User: The target is a bacterial holo-[acyl-carrier-protein] synthase, with this sequence: MIVGIGVDIVDVGRVKDLLDRYRDRFVRRVFTDVEAGYARRSVREAERLAGRFAVKEAVLKAFGTGKSQGILWRDVETIRGAMGKPEVKLYGNAYTYMKKLKAGRIHVSITHDGGKAVAFVIIETEGMSA

The starting design is a 68-residue minibinder: GLSEEEKRRKRRFYRRTLAQIRQWKRMVKSLLENGNIDDEDERRNLKATGARLDYLEPRVERLLAAVQ

A model of the two together, with the target as the first chain:
């Protein structure tokens, strides 16, 4: 059963501007060490971070809460799964809220189209009858 | 069974979800056909999102029908 779905679009240029002006403050506030490390290993660092940020926002939209449940941006982490497919791990209050919703699967895709990063998120229950 | 209020809440949720699925299927199609995606892994993952939405649409339609 669908728990929720979310989409977000992030301007890569805006992320690049935040990196240029605030780098450590911005990165530490928003991204995990895994996400930051993945981004730094590429000449397209801002694109990678924009994609990860779009995922965080899309997950919050799929929950239907925004950040109102004490969820930190670092609580929503994108990792590289099998075959390089993005996957989402949840921590802290995001994890607690996922359990409250009986969510069991998070489908995610990240797409870069020109100067924008687009994230699609689908959250479903695990094996529960409707 | 479900109360009439529970049925009304589920109907609103499923109708909204169906509208979102249909809109997002159009967005996915537009990105694949008209976008500037140059990463083949990203194209493949976006196609998988579209396929998941195709899978979910009839299932949500059945859920909506069950609470009419």
């Amino acid at each position: 059963m669908i728990v929720g779905i979310g989409v977000d679009i992030v301007d890569v240029g805006r992320v690049k501007d935040l990196l240029d002006r605030y780098r450590d403050r911005f990165v530490r506030r928003v991204f995990t060490d895994v996400e930051a490390g993945y981004a730094r290993r590429s000449v397209r660092e801002a694109e990678r971070l924009a994609g990860r940020f779009a995922v965080k926002e899309a997950v919050l939209k799929a929950f239907g809460t925004g950040k109102s449940q004490g969820i930190l941006w670092r609580d929503v982490e994108t990792i590289r799964g099998a075959m390089g497919k993005p996957e989402v791990k949840l921590y802290g209050n995001a994890y607690t809220y996922m359990k409250k919703l009986k969510a069991g699967r998070i489908h995610v895709s990240i797409t870069h189209d020109g100067g924008k990063a687009v994230a699609f998120v689908i959250i479903e229950t695990e094996g529960m009858s409707a | 069974g479900l109360s009439e209020e529970e049925k009304r809440r589920k109907r609103r949720f499923y109708r909204r979800t169906l509208a979102q699925i249909r809109q997002w299927k159009r967005m996915v199609k537009s990105l694949l056909e008209n976008g500037n995606i140059d990463d083949e892994d990203e194209r493949r993952n976006l196609k998988a999102t579209g396929a998941r939405l195709d899978y979910l649409e009839p299932r949500v339609e059945r859920l909506l029908a069950a609470v009419q």

Where does it sit?

Reply: Its two helices and their connecting loop lie against the target's beta strands, mainly around target residues 2 to 7 and 107 to 124. Every structure and binding effect described here is predicted by computation, not measured in a laboratory. Each mutant is made from, and compared with, the incumbent, meaning the best design so far.

User: Is the interaction likely to be reinforced by replacing the binder's Ile21 with Gln?

Reply: Yes, likely reinforced, and this mutant becomes the incumbent. Ile21, in the first helix, only grazes target Ile2 and Ile5, whereas Gln21 rests against Ile5. Its longer side chain may reach that surface more easily, though binder Phe13 loosens its contact with target Ile2.

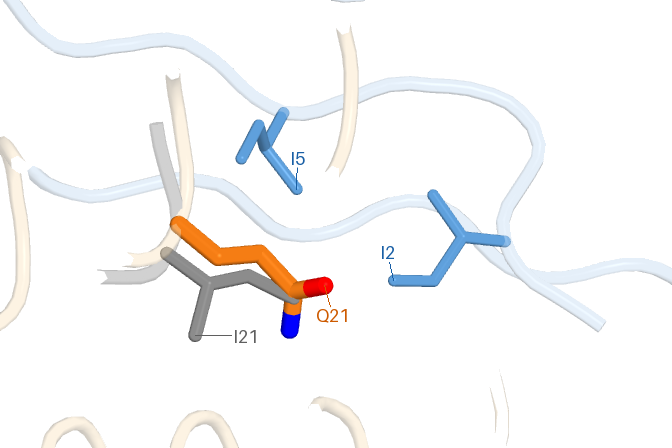
Ile21 to Gln near target Ile2 and Ile5, with the old side chain gray, the new one orange and target residues blue. Here and below, any dashes link polar atoms that lie close in one sampled model; a bond that most other predictions lack is treated as absent in the text.

User: Is binding lost with Asn45 to Trp?

Reply: Yes, predicted binding declines sharply. Asn45, in the second helix, lightly brushes target Lys85, Pro86 and Ser109, and the mutant has no reliable bound structure. A large indole ring may not fit there.

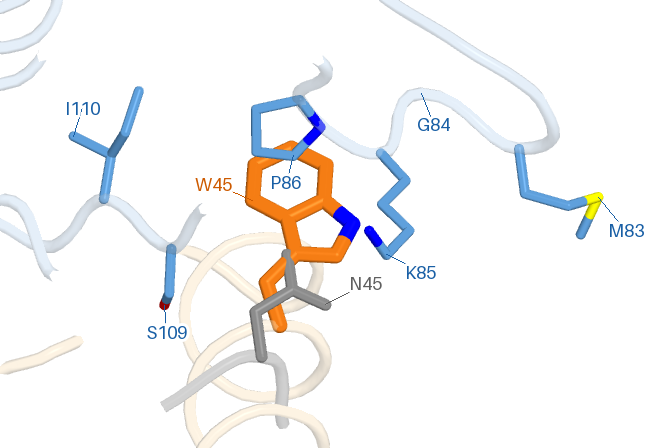
Asn45 to Trp near target Lys85, Pro86 and Ser109.

User: Quick question: do Leu31 to Tyr, Gly35 to Asn and Leu56 to Ile together make it bind better?

Reply: No, it is predicted to bind far worse, with no dependable placement on the target. In the incumbent, Leu31 lies against target Asp113 and Phe120, loop residue Gly35 skims Asp113, and Leu56 meets target Ile2. Extra bulk, a stiffer loop or altered branching could each be responsible.

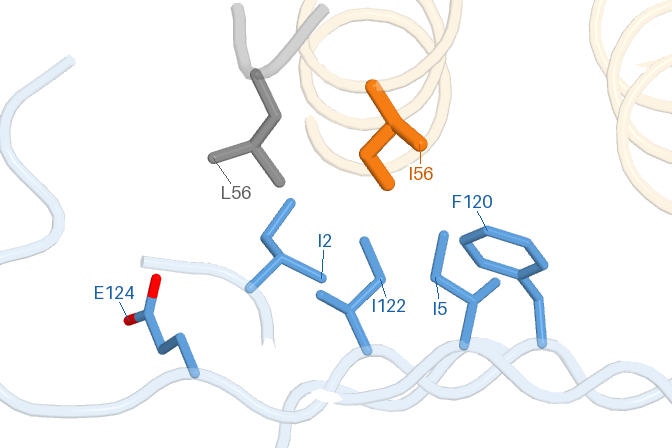
Leu56 to Ile near target Ile2, Ile122 and Glu124.

User: Rate Glu42 to Asp as positive, negative or null for affinity.

Reply: Strongly negative, most likely. Glu42, in the second helix, rests on target Thr111 and His112 and hydrogen bonds to both the backbone and side chain of His112. The mutant has no trustworthy pose. Asp keeps the charge but is one carbon shorter, so it probably cannot reach the same partners.

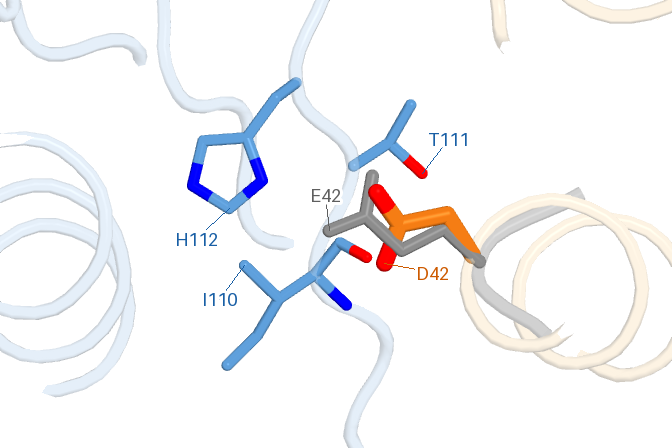
Glu42 to Asp near target Thr111 and His112.

User: Is the interaction likely to be reinforced by Leu31 to Glu, Asn45 to Asp and Leu46 to Ile?

Reply: No, likely badly undermined, and no convincing complex emerges. Both leucines normally touch target Phe120, while Asn45 makes only glancing contact. Glu31 would put a negative charge beside that ring and target Asp113, a plausible penalty, but the three replacements cannot be separated.

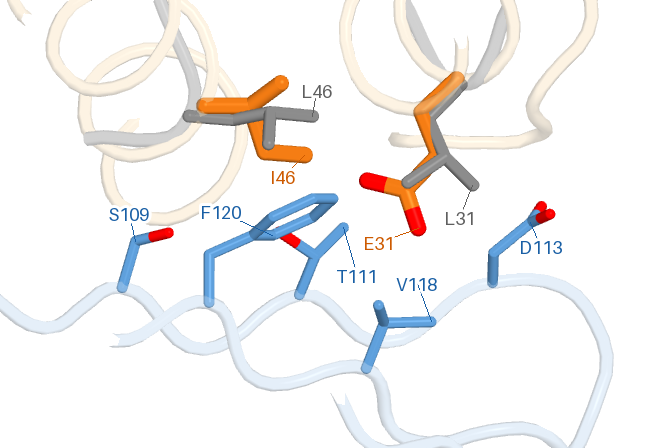
Leu31 to Glu and Leu46 to Ile, laid onto the earlier design's pose, near target Asp113 and Phe120.

User: Is binding lost with Arg52 to Leu?

Reply: Yes, modelled binding falls steeply, leaving the pose uncertain. Arg52, in the second helix, lies on target Ile122 and forms a salt bridge with target Glu124. Leu removes a possible repulsion from nearby target Arg105, but giving up the long side chain and its salt bridge apparently costs more.

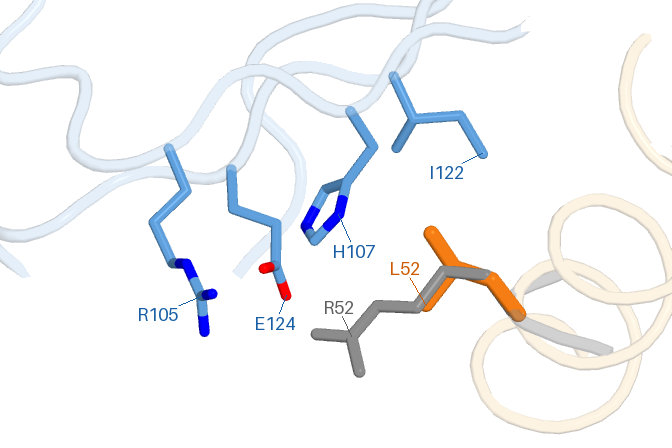
Arg52 to Leu near target Arg105, Ile122 and Glu124.

User: Do Phe13 to His and Glu42 to Asp make it bind better?

Reply: No, it is expected to bind far worse, without a settled pose. Phe13, in the first helix, only grazes target Ile2 and Val3 in the incumbent. Asp42 alone is enough for such a drop, so we learn only that His13 does not rescue it.

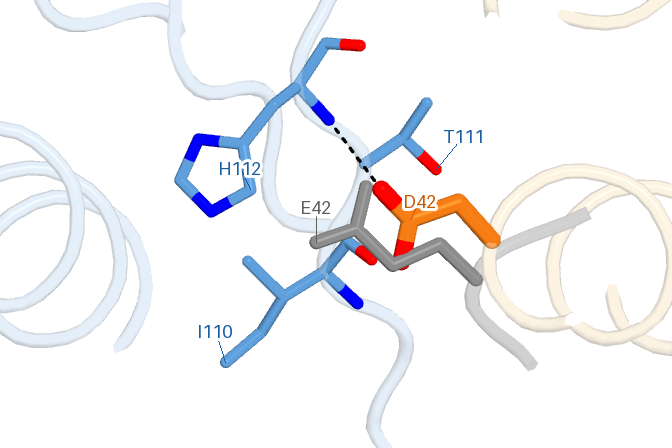
Glu42 to Asp beside target Ile110, Thr111 and His112.

User: How would you rate Gly35 to Leu with Leu63 to Ile for affinity?

Reply: Very negative, most likely, and the binder cannot be placed reliably. Gly35 sits at the edge of target Asp113, and Leu63, late in the second helix, touches target Met1. The loop may need glycine's flexibility, or beta-branched Ile may suit the helix poorly. Neither replacement is tested alone.

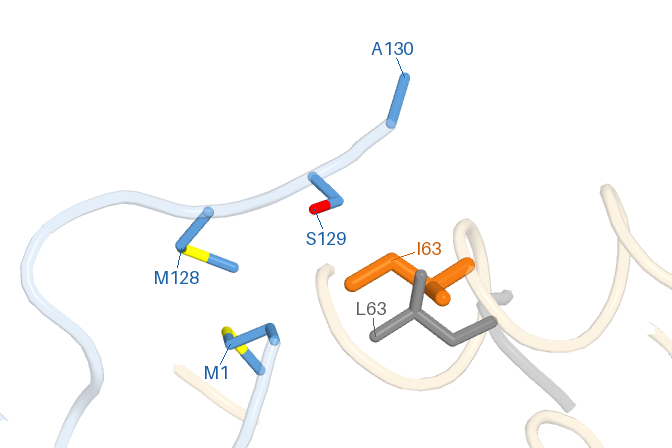
Leu63 to Ile near target Met1, Met128, Ser129 and Ala130.

User: Are Ile37 to Gln, Glu42 to Asp and Asn45 to His likely to reinforce the interaction?

Reply: No, they likely weaken it greatly, and no credible pose remains. Gln37 makes the loop's contact with target Thr111 polar, and His45 puts a ring near target Lys85 and Pro86. Asp42 could account for the whole decline, so the other two cannot be judged.

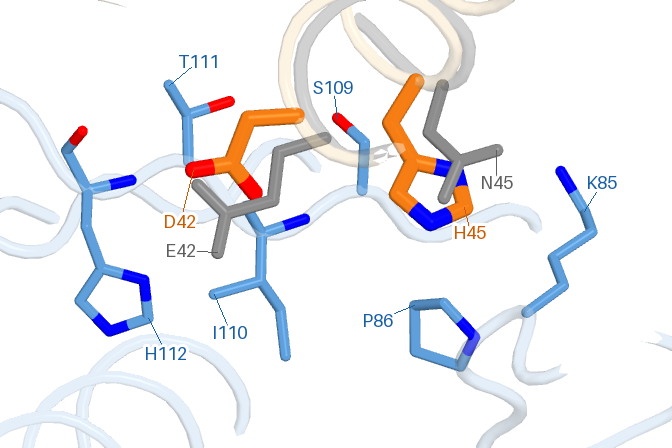
Glu42 to Asp and Asn45 to His, laid onto the earlier design's pose, near target Lys85, Pro86, Thr111 and His112.

User: Is binding lost with Arg52 to Lys?

Reply: Yes, computed binding drops heavily, with no well-defined complex. Lys keeps the positive charge, so charge alone seems insufficient. Since Leu also fares badly, arginine's reach and flat guanidinium group may be what let it lie across target Ile122 while pairing with Glu124.

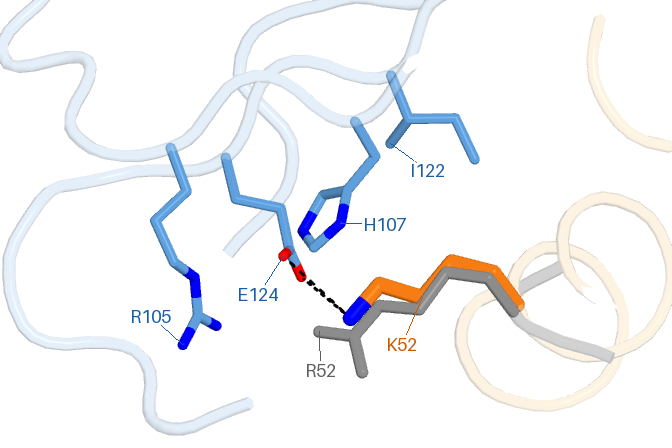
Arg52 to Lys near target His107, Ile122 and Glu124.

User: Does Glu42 to Asn make it bind better?

Reply: No, it is predicted to bind much worse, and its position is unresolved. Asn can hydrogen bond, but it lacks the charge and is as short as Asp. That shared shortness suggests that reaching target His112 takes glutamate's length.

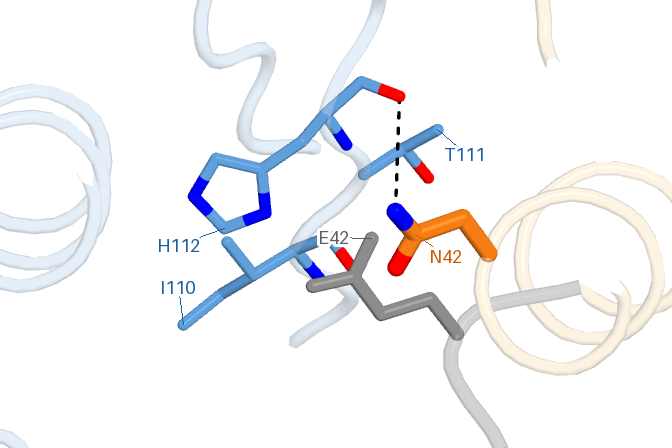
Glu42 to Asn near target Thr111 and His112.

User: Rate Trp24 to Gln with Leu63 to Gln for affinity.

Reply: Strongly positive, most likely, making this mutant the incumbent. Trp24, in the first helix, covers target Ile5, Gly6, Val7 and Phe120. Gln24 still touches Ile5, Val7 and Phe120, and adds a hydrogen bond to the backbone of Gly6. Gln63 meets target Met1 just as Leu did. An amide suits a strand's exposed backbone, so Gln24 is the likelier contributor, although it is not tested separately.

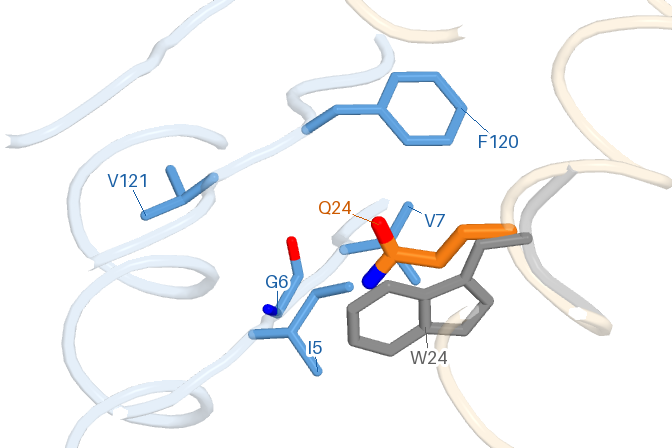
Trp24 to Gln near target Ile5, Gly6, Val7 and Phe120.

User: Is the interaction likely to be reinforced by Met27 to Ser?

Reply: No, likely severely undermined. Met27, in the first helix, stretches over target Val7, Ile9 and Phe120, while the mutant yields no secure pose. Small, polar Ser probably leaves that hydrophobic patch uncovered.

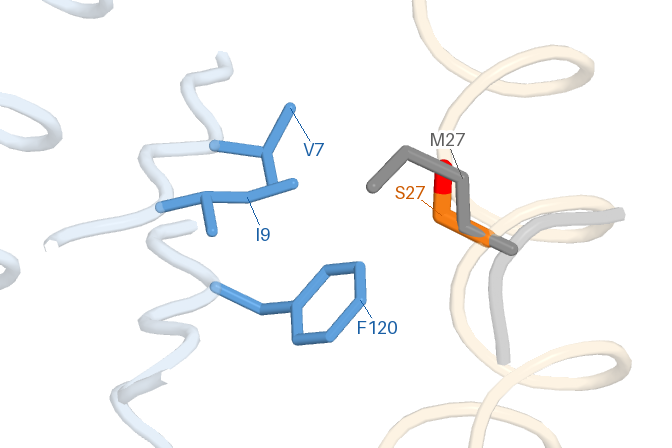
Met27 to Ser, laid onto the earlier design's pose, near target Val7, Ile9 and Phe120.

User: Is binding lost with Phe13 to Trp, Leu46 to Met and Leu56 to Gln?

Reply: Yes, predicted binding declines sharply, despite some new contacts. Trp13 adds target Ile2 to its contact with Val3, and Met46 adds target Thr111 to Phe120. Gln56 stays on target Ile2 and hydrogen bonds to Glu124, which Leu simply rested against.

Elsewhere, binder Leu31 leaves target Val118, and binder Glu42 stops packing against target His112 but gains a hydrogen bond to Thr111. These mixed changes do not explain so large a drop.

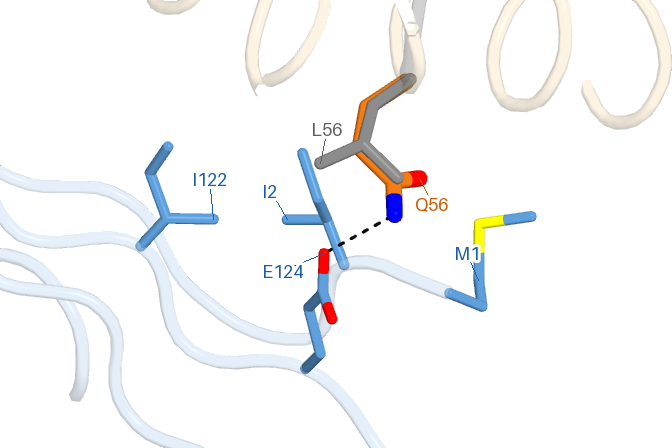
Leu56 to Gln near target Ile2, Ile122 and Glu124.

User: Do Gln20 to Leu, Gln21 to Ile and Thr49 to Phe make it bind better?

Reply: Yes, modelled binding goes up, and this mutant takes over as the incumbent. Thr49, in the second helix, hydrogen bonds to target His107 and Ser109 and touches Phe120. Phe49 trades those bonds for broad packing across target His107, Val108, Ser109, Phe120, Val121 and Ile122.

Leu20 keeps the contact with target Ile5, as does the restored Ile21, which loses Ile2. Binder Arg52 also settles against target His107, away from Arg105, and binder Leu56 reaches target Ile122. The aromatic ring seems the best explanation, but all three replacements arrive together.

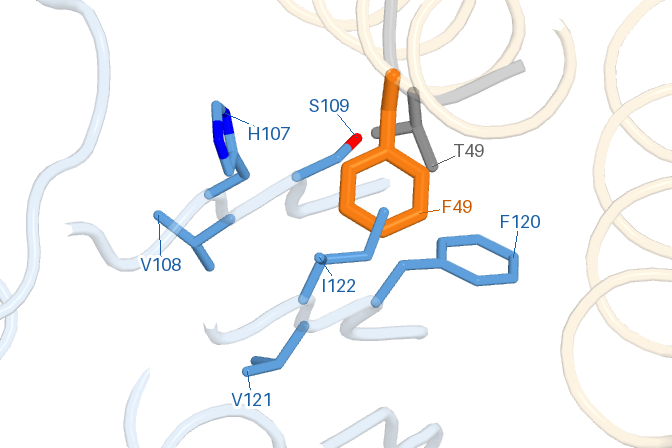
Thr49 to Phe near target His107, Ser109, Phe120 and Ile122.

User: Rate Leu46 to Arg for affinity.

Reply: Very negative, most likely, with no believable bound arrangement. Leu46, in the second helix, sits against target Phe120. Arg would push a long, charged side chain into that hydrophobic contact, probably with no partner to offset its burial.

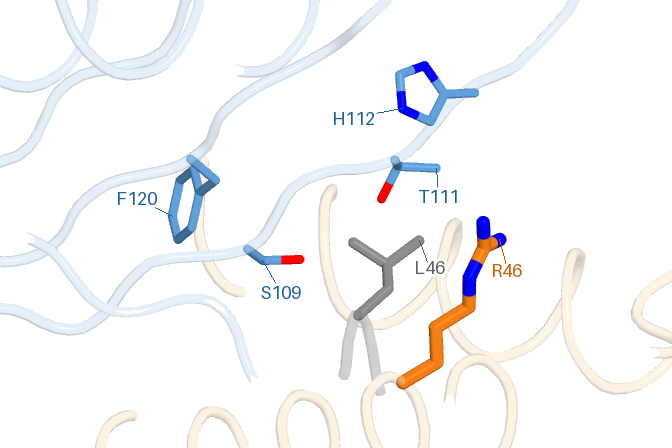
Leu46 to Arg near target Thr111, His112 and Phe120.

User: Is the interaction likely to be reinforced by Leu20 to Gln?

Reply: No, likely left about as is, so the incumbent stays. Both side chains rest on target Ile5 from the first helix. Gln20 adds a hydrogen bond to that residue's backbone, while binder Gln63 loses contact with target Met1. The result suggests that Leu20 contributes little to the gain it arrives with.

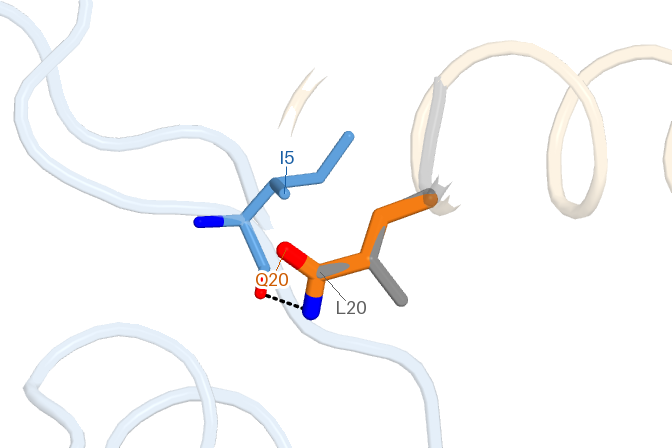
Leu20 to Gln beside target Ile5.

User: Is binding lost with Gly35 to Tyr and Phe49 to Leu?

Reply: Yes, expected binding plunges, and the pose becomes unreliable. Leu49 would cover less of the target surface from His107 to Ile122 than Phe does, and Tyr35 adds bulk beside target Asp113. Smaller Thr is tolerated at position 49, and every mutant replacing Gly35 fares badly, so the loop change is at least as suspect.

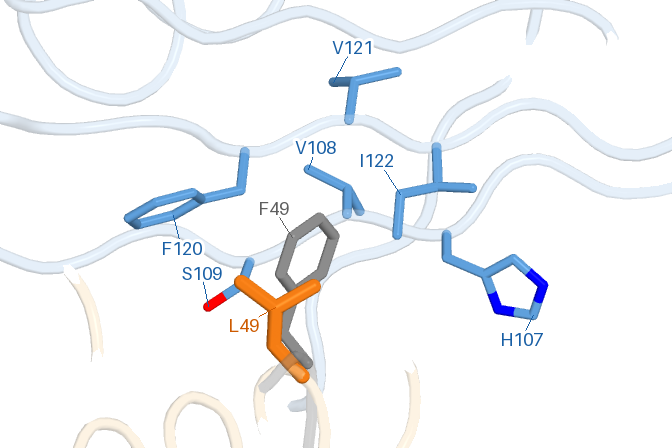
Phe49 to Leu near target His107, Ser109, Phe120 and Ile122.

User: Which design is best overall?

Reply: The incumbent carrying Gln20 to Leu, Trp24 to Gln, Thr49 to Phe and Leu63 to Gln, with position 21 back at its original Ile. It has a confidently modelled interface and is predicted to bind far better than the starting design.

Its sequence is: GLSEEEKRRKRRFYRRTLALIRQQKRMVKSLLENGNIDDEDERRNLKAFGARLDYLEPRVERQLAAVQ

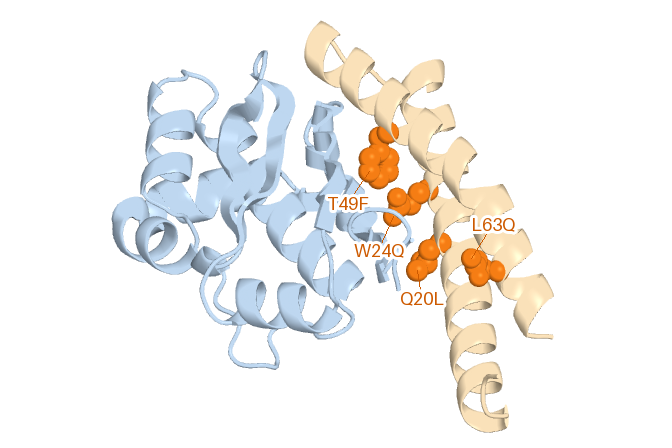
The whole final complex, with the target pale blue, the binder pale orange and side chains that differ from the start as orange spheres.

User: What does this target want from a binder?

Reply: The predictions favor hydrophobic cover around target Phe120, supplied by binder Met27, Val28, Leu31, Leu46 and Phe49, with Leu53 and Leu56 continuing it over target Ile122. They also favor polar side chains with the right reach: binder Glu42 for target His112, Arg52 for target Glu124, and probably Gln24 for the backbone of target Gly6. Binder position 20 accepts Leu or Gln, and the best choice at 21 may depend on its neighbors.

They disfavor shortening binder Glu42, swapping Arg52 even for Lys, and placing Ser at 27, Trp at 45 or Arg at 46. Keeping binder Gly35 looks prudent, although it is never replaced alone. An added contact or hydrogen bond does not by itself mean better predicted binding.